# Redesigning a nanobody against a *Streptomyces* DNA primase/polymerase domain

The target is the bifunctional DNA primase/polymerase N-terminal domain of a *Streptomyces* protein, and the binder is a nanobody of 118 residues. Every structure and every verdict on binding below is computed, not measured in an experiment.

The site poses a mixed chemical problem. Its strands offer greasy surface (W55, W95, V96 in the target) interleaved with arginines (R94, R97), while the loops beside them carry leucines, glutamates and exposed backbone. A binder has to satisfy oil, charge and backbone polarity within a small area. Each variant below changes the running best, and a replacement is carried forward only if the variant ranks better. Residues are numbered sequentially along each chain, not by an antibody scheme.

Target sequence: MLPAAQLASRPLNVKVGADFDIVVLPEEQARKAVDALAHCRPHPIGAAMARRSEWVLFLPPGSGLGAQWPTPARHFDSGTLQVPPLLTVCEEPRWVRLGNTVHGGRAYTAPLVLHPLLPLLG

Starting nanobody: QVQLVESGGGLVQAGGSLRLSCVVSGSISSIYVMGWYRQAPGKQRELVAAIDNDGNTVYVDSVKGRFTISKDNAKKTVYLQMNSLKPEDTADYFCNLQSYGYRRINVWGQGTQVTVSS

Backbone model:
């Protein structure tokens, strides 16, 4: 799903909760999470796009885990998300992490790593 | 300021190989996506391949198995190894860098021409 959207010629509207859930966090917190996990292989933070000073992280479906996500992070398992292509003329939204699994990378963010990390970032 | 300089284009016979280089000058964040794009005469610029800071890659179907994008962080360089070249690969090839954060960067290089003869 995500690679097809990245390769598309136009933005695509994709259903949240089917092939993936999302977590939306402020850009600064998202960058701290990426930096804090820089030594992990594969990197636990997967595909991400940025808009309006927030990052949208893509997680496996069902990543609510029965637990509330710590503010300011917000988890969504329903709705529609507009996802940009890699070649875009718009400043937002845009991809900041590709999340490709072809070379052993991680397409989706690991919820069991991200969720407990967020309170520790501040 | 960030600048991209491509090199490595040229004339090659079908079946041949070329390696394109894109050297990044200036200071960039650790959060970026770089890519190679191409534009043939009379056509729209299209994605060829992209790579992010962690080395994750994406390729369009027409180049999978023939082209490889890679990077050398020490040299601040992104490469496109193009094997089994076809006349349909003839185009101007452009390097792009997009980063997001305190500085929102979307920078293109000047391009390098690849011509594949029959």
């Amino acid at each position: 799903m995500l690679p097809a959207a990245q390769l598309a010629s136009r933005p695509l509207n994709v259903k949240v909760g089917a092939d993936f859930d999302i977590v939306v966090l402020p850009e600064e917190q998202a960058r701290k999470a990426v930096d804090a996990l820089a030594h992990c292989r594969p990197h636990p933070i997967g595909a991400a796009m940025a808009r309006r000073s927030e990052w949208v992280l893509f997680l496996p479906p069902g990543s609510g885990l029965g637990a509330q996500w710590p503010t300011p992070a917000r988890h969504f398992d329903s709705g529609t998300l507009q996802v940009p292509p890699l070649l875009t003329v718009c400043e937002e939204p845009r991809w900041v992490r590709l999340g490709n699994t072809v070379h052993g990378g991680r397409a989706y963010t690991a919820p069991l790593v991200l969720h407990p990390l967020l309170p520790l970032l501040g | 300021q960030v600048q991209l300089v491509e090199s490595g284009g040229g004339l090659v016979q079908a079946g041949g190989s070329l390696r394109l280089s894109c050297v990044v000058s200036g200071s960039i964040s650790s959060i970026y996506v770089m890519g190679w794009y191409r534009q043939a005469p009379g056509k729209q610029r299209e994605l060829v391949a992209a790579i992010d800071n962690d080395g994750n890659t994406v390729y369009v179907d027409s180049v999978k198995g023939r082209f490889t994008i890679s990077k050398d962080n020490a040299k601040k360089t992104v490469y496109l190894q193009m094997n089994s070249l076809k006349p349909e690969d003839t185009a101007d090839y452009f390097c792009n860098l997009q980063s997001y954060g305190y500085r929102r960067i979307n920078v293109w290089g000047q391009g390098t021409q690849v011509t594949v003869s029959s």

## I31V + D52P + D54Q

Problem: Three replacements arrive together. I31V, in CDR1, trims a greasy side chain. In CDR2, D52P swaps an acid for a rigid proline, and D54Q swaps an acid for a neutral amide. Can the binder absorb all three?

Solution: The variant ranks far worse, and the starting design remains the running best. There, I31 rests against the target's R31, W55 and V96, D52 hydrogen-bonds to the backbone of L98, and D54 forms a salt bridge with R97. With the replacements, the model finds no pose it trusts, so no new contacts can be read. Nothing here separates the three effects.

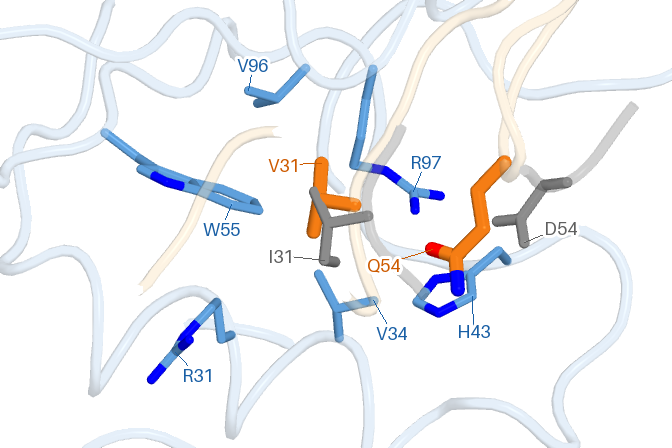
I31V and D54Q laid onto the earlier design's pose, near target R31, V34, H43, W55, V96 and R97; old side chains are gray, new ones orange and the target's residues blue. Throughout, dashed lines are the polar contacts of just the one model drawn; only those that persist from model to model count as bonds in the text.

## I28T + V33I + N56D

Problem: Two replacements fall in CDR1: I28T makes a greasy residue polar, and V33I adds one carbon. The third, N56D in CDR2, turns an amide into an acid. Does the combination help?

Solution: This variant is predicted to bind more tightly and becomes the running best. V33 touches the target's V96 and L98; I33 covers L86, W95, V96 and L98. N56 lies against N100, whereas D56 also meets G99 and hydrogen-bonds to the backbone of N100. Position 28 has no steady contact before or after. The larger greasy surface of I33 may contribute, but the three replacements are not separated.

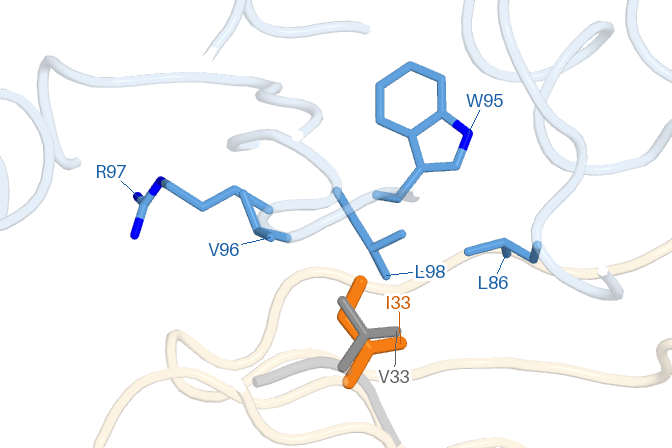
V33I, with target residues L86, W95, V96, R97 and L98.

## D56N

Problem: D56N restores the original amide in CDR2 while keeping I28T and V33I. How much does the negative charge matter?

Solution: Hardly at all, by prediction: the variant ranks level with the running best, which stays in place. N56 keeps its contact with the target's G99 but loses the one with N100, along with the hydrogen bond to that residue's backbone. Asparagine is similar in size and still polar, which may be enough here. The result also suggests that N56D adds little to the preceding gain.

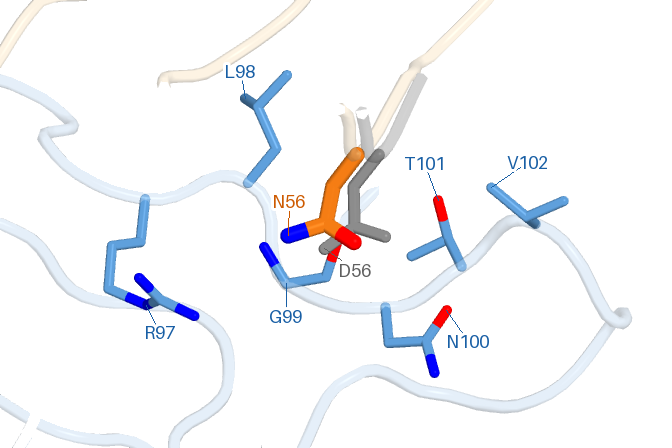
D56N, with target residues R97, L98, G99, N100, T101 and V102.

## D56Y

Problem: At the same CDR2 position, D56Y puts a large aromatic ring where a small acid sits. Is there use for the extra surface?

Solution: The variant ranks worse and is not carried forward. Y56 touches only G99 of the target, and the hydrogen bond from D56 to the backbone of N100 disappears. Next door, T57 loses its backbone hydrogen bond to T101. Since asparagine also gives up the N100 bond at no predicted cost, the bulk of tyrosine is the likelier difficulty.

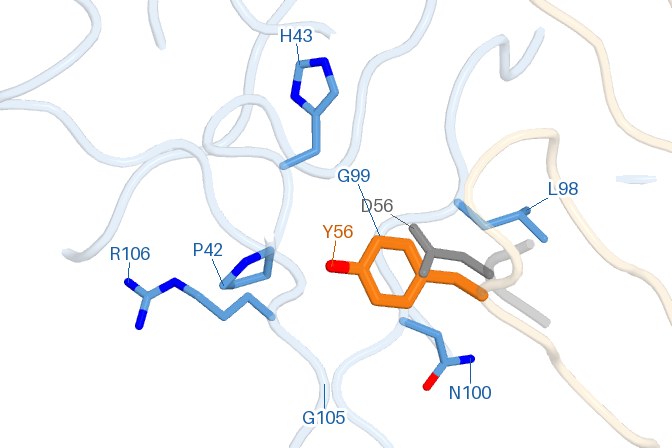
D56Y, with target residues P42, H43, L98, G99, N100, G105 and R106.

## D52G

Problem: D52G removes a whole acidic side chain from CDR2, leaving only backbone. Is that side chain needed?

Solution: It appears so, as the variant is predicted to bind more weakly and the running best stands. D52 lies against the target's L98 and hydrogen-bonds to its backbone; G52 only grazes that residue. The backbone hydrogen bond from T57 to T101 goes too. A likely reason is that glycine has no side chain with which to make the lost bond.

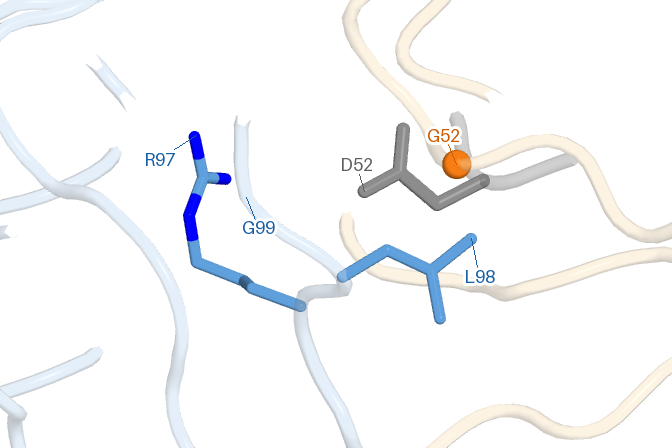
D52G, with target residues R97, L98 and G99.

## G101I

Problem: In CDR3, G101I adds a branched greasy side chain where there was none. Does more surface mean a better binder?

Solution: Not in this case: the two rank about the same, and the running best is kept. G101 makes only slight contact with the target's R31, while I101 lies firmly against it. In exchange, the neighboring Y100 loses its backbone hydrogen bond to R31. The gain and the loss may cancel.

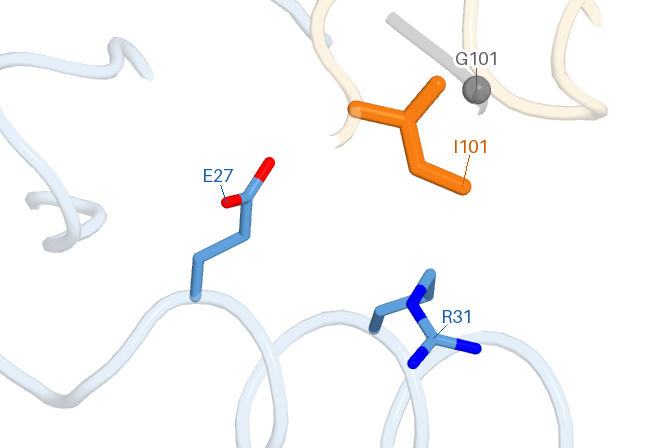
G101I, with target residues E27 and R31.

## I51L

Problem: I51L, in CDR2, exchanges two greasy side chains of equal size and different branching. Does the shape matter?

Solution: No real change is predicted, and the running best stays. Both I51 and L51 make only marginal contact with the target's L98. So conservative a replacement, at a position that offers the target so little, plausibly has little to alter.

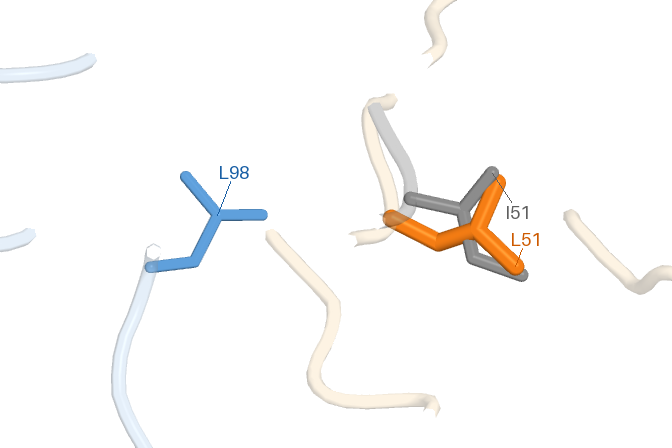
I51L, with target residue L98.

## I33T

Problem: I33T replaces a greasy CDR1 side chain with a smaller one bearing a hydroxyl. Can this position tolerate some polarity?

Solution: The variant ranks far worse, so I33 is retained. That isoleucine sits against the target's L86, W95, V96 and L98; with threonine, the model offers no pose worth reading. Threonine is smaller and more polar, probably a poor match for such greasy surroundings.

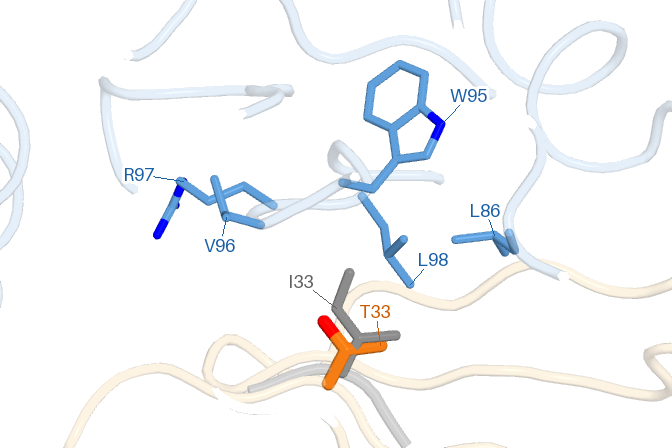
I33T, with target residues L86, W95, V96, R97 and L98.

## V58P

Problem: V58P, at the end of CDR2, keeps a greasy character but brings in proline's rigid ring. Is greasiness enough?

Solution: It is not, on this prediction: the variant ranks far worse and is dropped. V58 lies against the target's L7, P58 against L98. D56 gains a hydrogen bond to the backbone of G99 and Y100 gains one to the backbone of R52, while T57 loses its backbone bond to T101. These contacts do not account for so large a drop. Proline's restriction of the binder's backbone is a possible cause, not a demonstrated one.

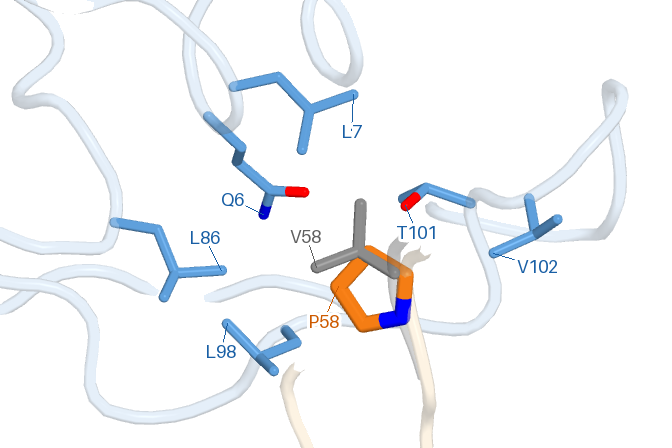
V58P, with target residues Q6, L7, L86, L98, T101 and V102.

## D54R

Problem: D54R reverses the charge in CDR2, from a short acid to a long base, on a site rich in arginines. What follows?

Solution: The variant ranks better and becomes the running best. D54's salt bridge with the target's R97 is gone, and R54 now sits near that like charge. Yet R54 hydrogen-bonds to the backbone of H43, I45 and R106 and lies against H43 and R97. D56 also gains hydrogen bonds to T101 and to the backbone of G99, though T57 loses its backbone bond to T101. The long side chain's reach to several backbone groups probably outweighs the repulsion.

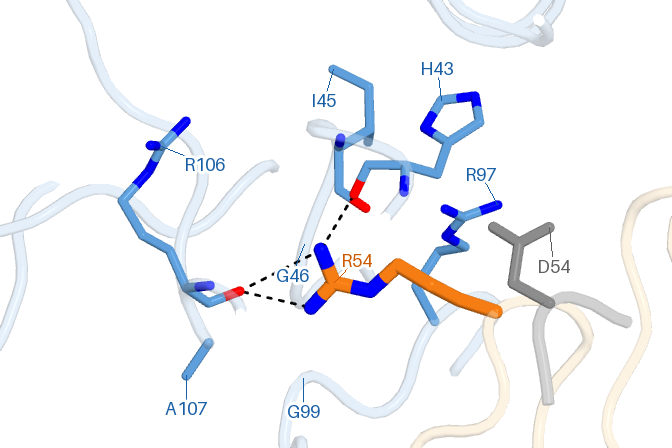
D54R, with target residues H43, I45, G46, R97, G99, R106 and A107.

## I33V + D52L + T57R

Problem: Three replacements again. I33V shortens the CDR1 side chain; in CDR2, D52L turns an acid greasy and T57R installs a long positive charge. Does the binder hold its place?

Solution: It does not: the variant ranks far worse, its predicted pose shifts, and the running best stays. V33 now meets the target's L86 and L87 instead of L86, W95, V96 and L98. L52 lies against L7, without D52's hydrogen bond to the backbone of L98. T57 has only slight contacts to lose, and R57 finds no steady one. The blame cannot be divided among the three.

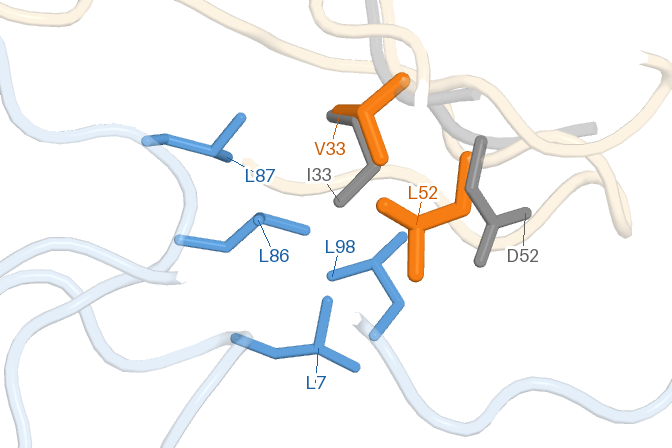
I33V and D52L, the old binder laid onto the new pose, with target residues L7, L86, L87 and L98.

## D52I

Problem: D52I makes position 52 of CDR2 greasy, this time as a lone replacement. Can oil stand in for the acid?

Solution: The variant is predicted to bind more weakly, and D52 stays. The pose differs again, with I52 just grazing the target's V102 and the hydrogen bond to the backbone of L98 missing. Like glycine, isoleucine has no polar side-chain group to make that bond, which probably explains part of the loss.

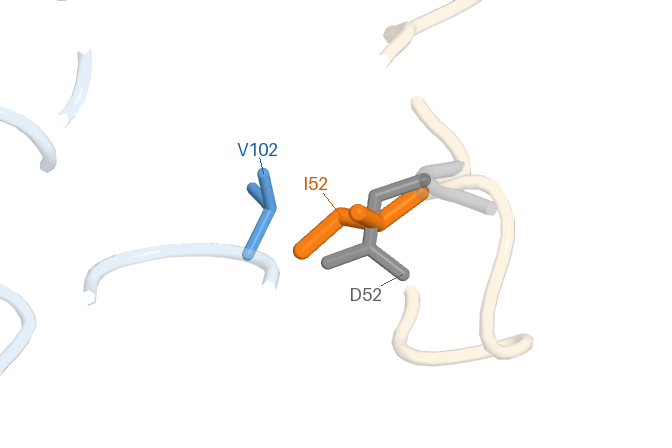
D52I, the old binder laid onto the new pose, with target residue V102.

## I105Y

Problem: Late in CDR3, I105Y trades a greasy side chain for a larger aromatic one with a hydroxyl. Does the interface notice?

Solution: Only in its details: the variant ranks on a par with the running best, which is unchanged. I105 grazes the target's R94, and Y105 has no steady contact. Elsewhere I31 gains V96, D52 gains R97, and Q98 gains a hydrogen bond to the backbone of L86, while R54 loses its contact with R97. A residue so little engaged may simply have little influence.

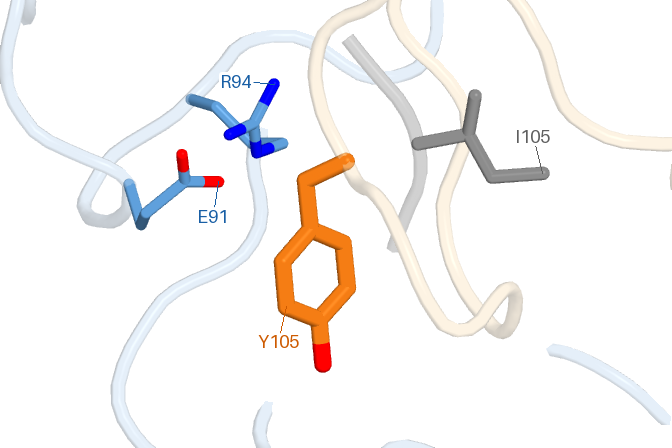
I105Y, with target residues E91 and R94.

## Q98K

Problem: Q98K, at the start of CDR3, swaps a neutral amide for a longer, positively charged side chain. Is the charge welcome?

Solution: The variant ranks better and is the new running best. Q98 only skims the target's L86 and R94; K98 hydrogen-bonds to the backbone of L86. Y100 and N106 both gain hydrogen bonds to E91, though D56 loses its bond to T101. Q98 makes the same L86 bond in the starting design, so that contact alone may not explain the gain. The added positive charge near a glutamate-bearing loop may help.

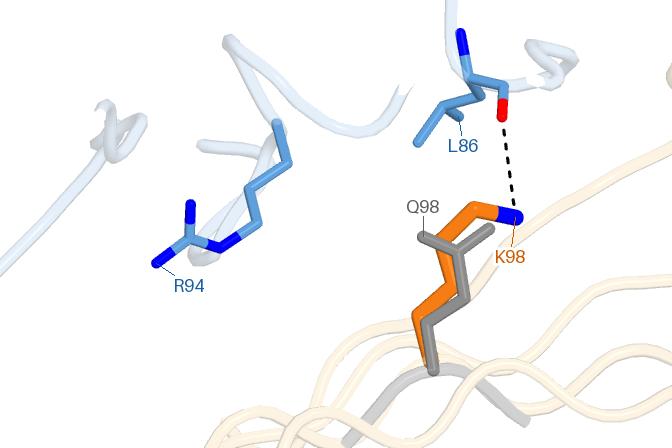
Q98K, with target residues L86 and R94.

## A50N

Problem: A50N enlarges a tiny CDR2 side chain and makes it polar. Is there room?

Solution: Apparently not, since the variant ranks far worse and A50 is kept. A50 brushes the target's L86 and L98, while N50 presses against L86. New hydrogen bonds run from D56, Y100 and R104 to the backbone of N100, W95 and E91 respectively; V58 loses P3, and K98 loses its bond to the backbone of L86. The contact tally does not explain the fall, but the added size is a reasonable suspect.

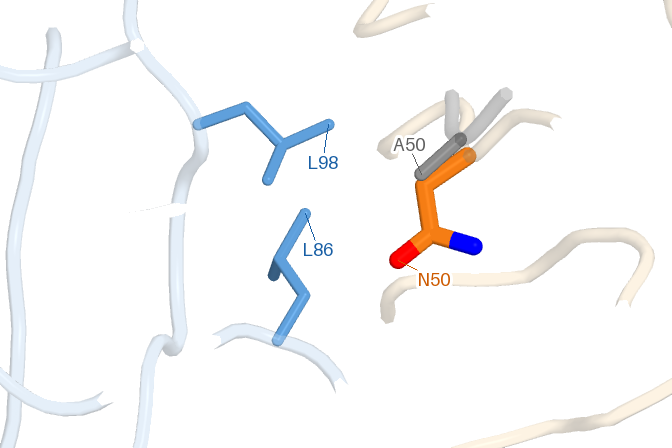
A50N, with target residues L86 and L98.

## I33K

Problem: I33K puts a long, positively charged side chain at the CDR1 position held by isoleucine. Could its length compensate for its charge?

Solution: The variant ranks far worse, and the running best stands. I33's contacts with the target's L86, W95, V96 and L98 have no readable successor, because no reliable pose emerges. Burying a charge among greasy side chains is costly, a likely reason for the failure.

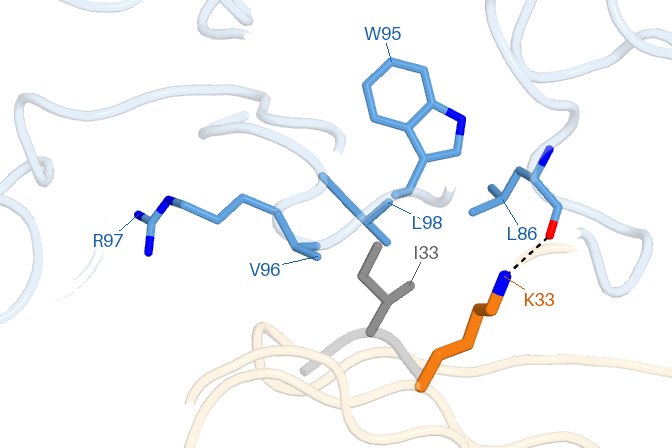
I33K, with target residues L86, W95, V96, R97 and L98.

## A50I

Problem: A50I enlarges the same CDR2 alanine, but with a purely greasy side chain. Does matching the leucines nearby make the size acceptable?

Solution: It does not: the variant ranks far worse and A50 remains. A50's light contacts with the target's L86 and L98 give way to a model without a dependable pose. Asparagine and isoleucine differ in polarity but share extra bulk, so size is the simplest common explanation.

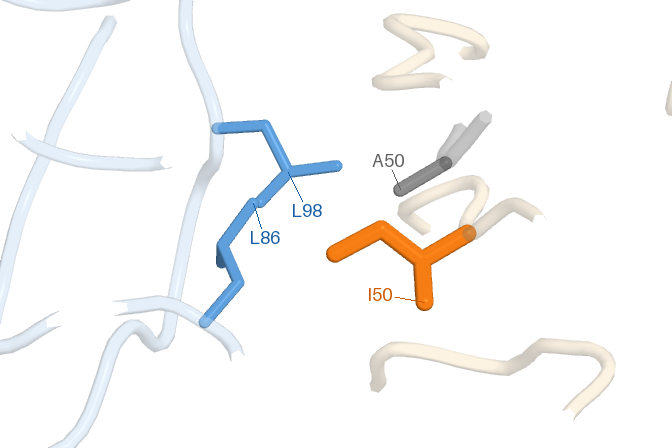
A50I, with target residues L86 and L98.

## Y100F

Problem: Y100F removes a single hydroxyl from a CDR3 aromatic ring. What is that hydroxyl worth?

Solution: Little, it seems, as the variant ranks about equal and the running best is kept. F100 retains the contacts with the target's R94 and V96 and the backbone hydrogen bond to R31, but loses the side-chain bond to E91. R104 gains a hydrogen bond to the backbone of E91, which may compensate.

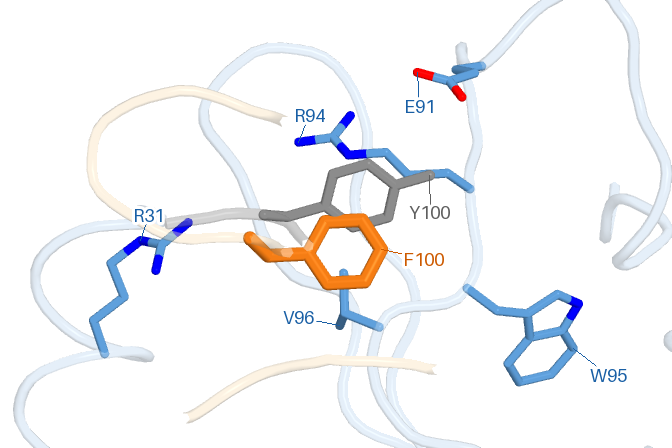
Y100F, with target residues R31, E91, R94, W95 and V96.

## The best design

The overall best is the variant that Q98K produced. It carries I28T, V33I, D54R, N56D and Q98K, and ranks far better than the starting design, with a confidently predicted interface.

Final nanobody: QVQLVESGGGLVQAGGSLRLSCVVSGSTSSIYIMGWYRQAPGKQRELVAAIDNRGDTVYVDSVKGRFTISKDNAKKTVYLQMNSLKPEDTADYFCNLKSYGYRRINVWGQGTQVTVSS

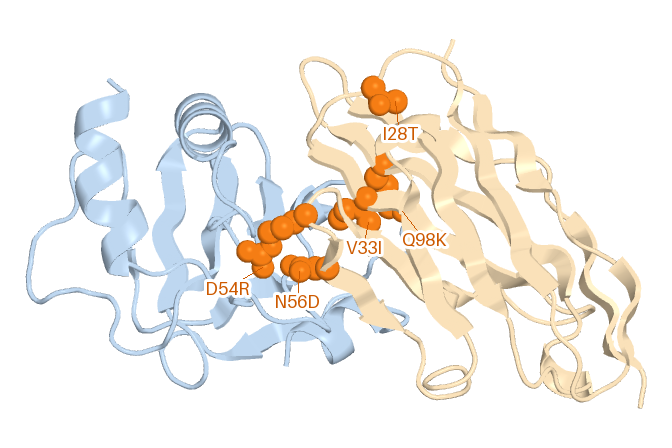
The whole final complex, target in pale blue and binder in pale orange, with side chains that differ from the start as orange spheres.

## What this target wants from a binder

The predictions favor a greasy CDR1 residue at binder position 33, facing the target's L86, W95, V96 and L98. Isoleucine serves well, while threonine and lysine each fail badly. Valine works in the starting design, and its direct comparison with isoleucine is always mixed with other replacements.

Position 50 should stay small, as both larger side chains tried there rank far worse. Position 52 favors aspartate, whose side chain bonds to the backbone of L98; glycine and isoleucine each cost something, and the proline and leucine variants fail in company with other changes. Position 58 should avoid proline, though the contacts do not say why.

Long basic side chains are favored at 54, where arginine reaches the backbone of H43, I45 and R106, and at 98, where lysine reaches that of L86. Position 56 accepts aspartate or asparagine but not bulky tyrosine. At 100, an aromatic ring against R94 and V96 seems sufficient, with or without its hydroxyl. Positions 51, 101 and 105 tolerate the single replacements tried. R104, which pairs with E92, and the framework residues Y37, L47 and W108, which rest against the target's leucines, look useful in the model, but no variant tests them.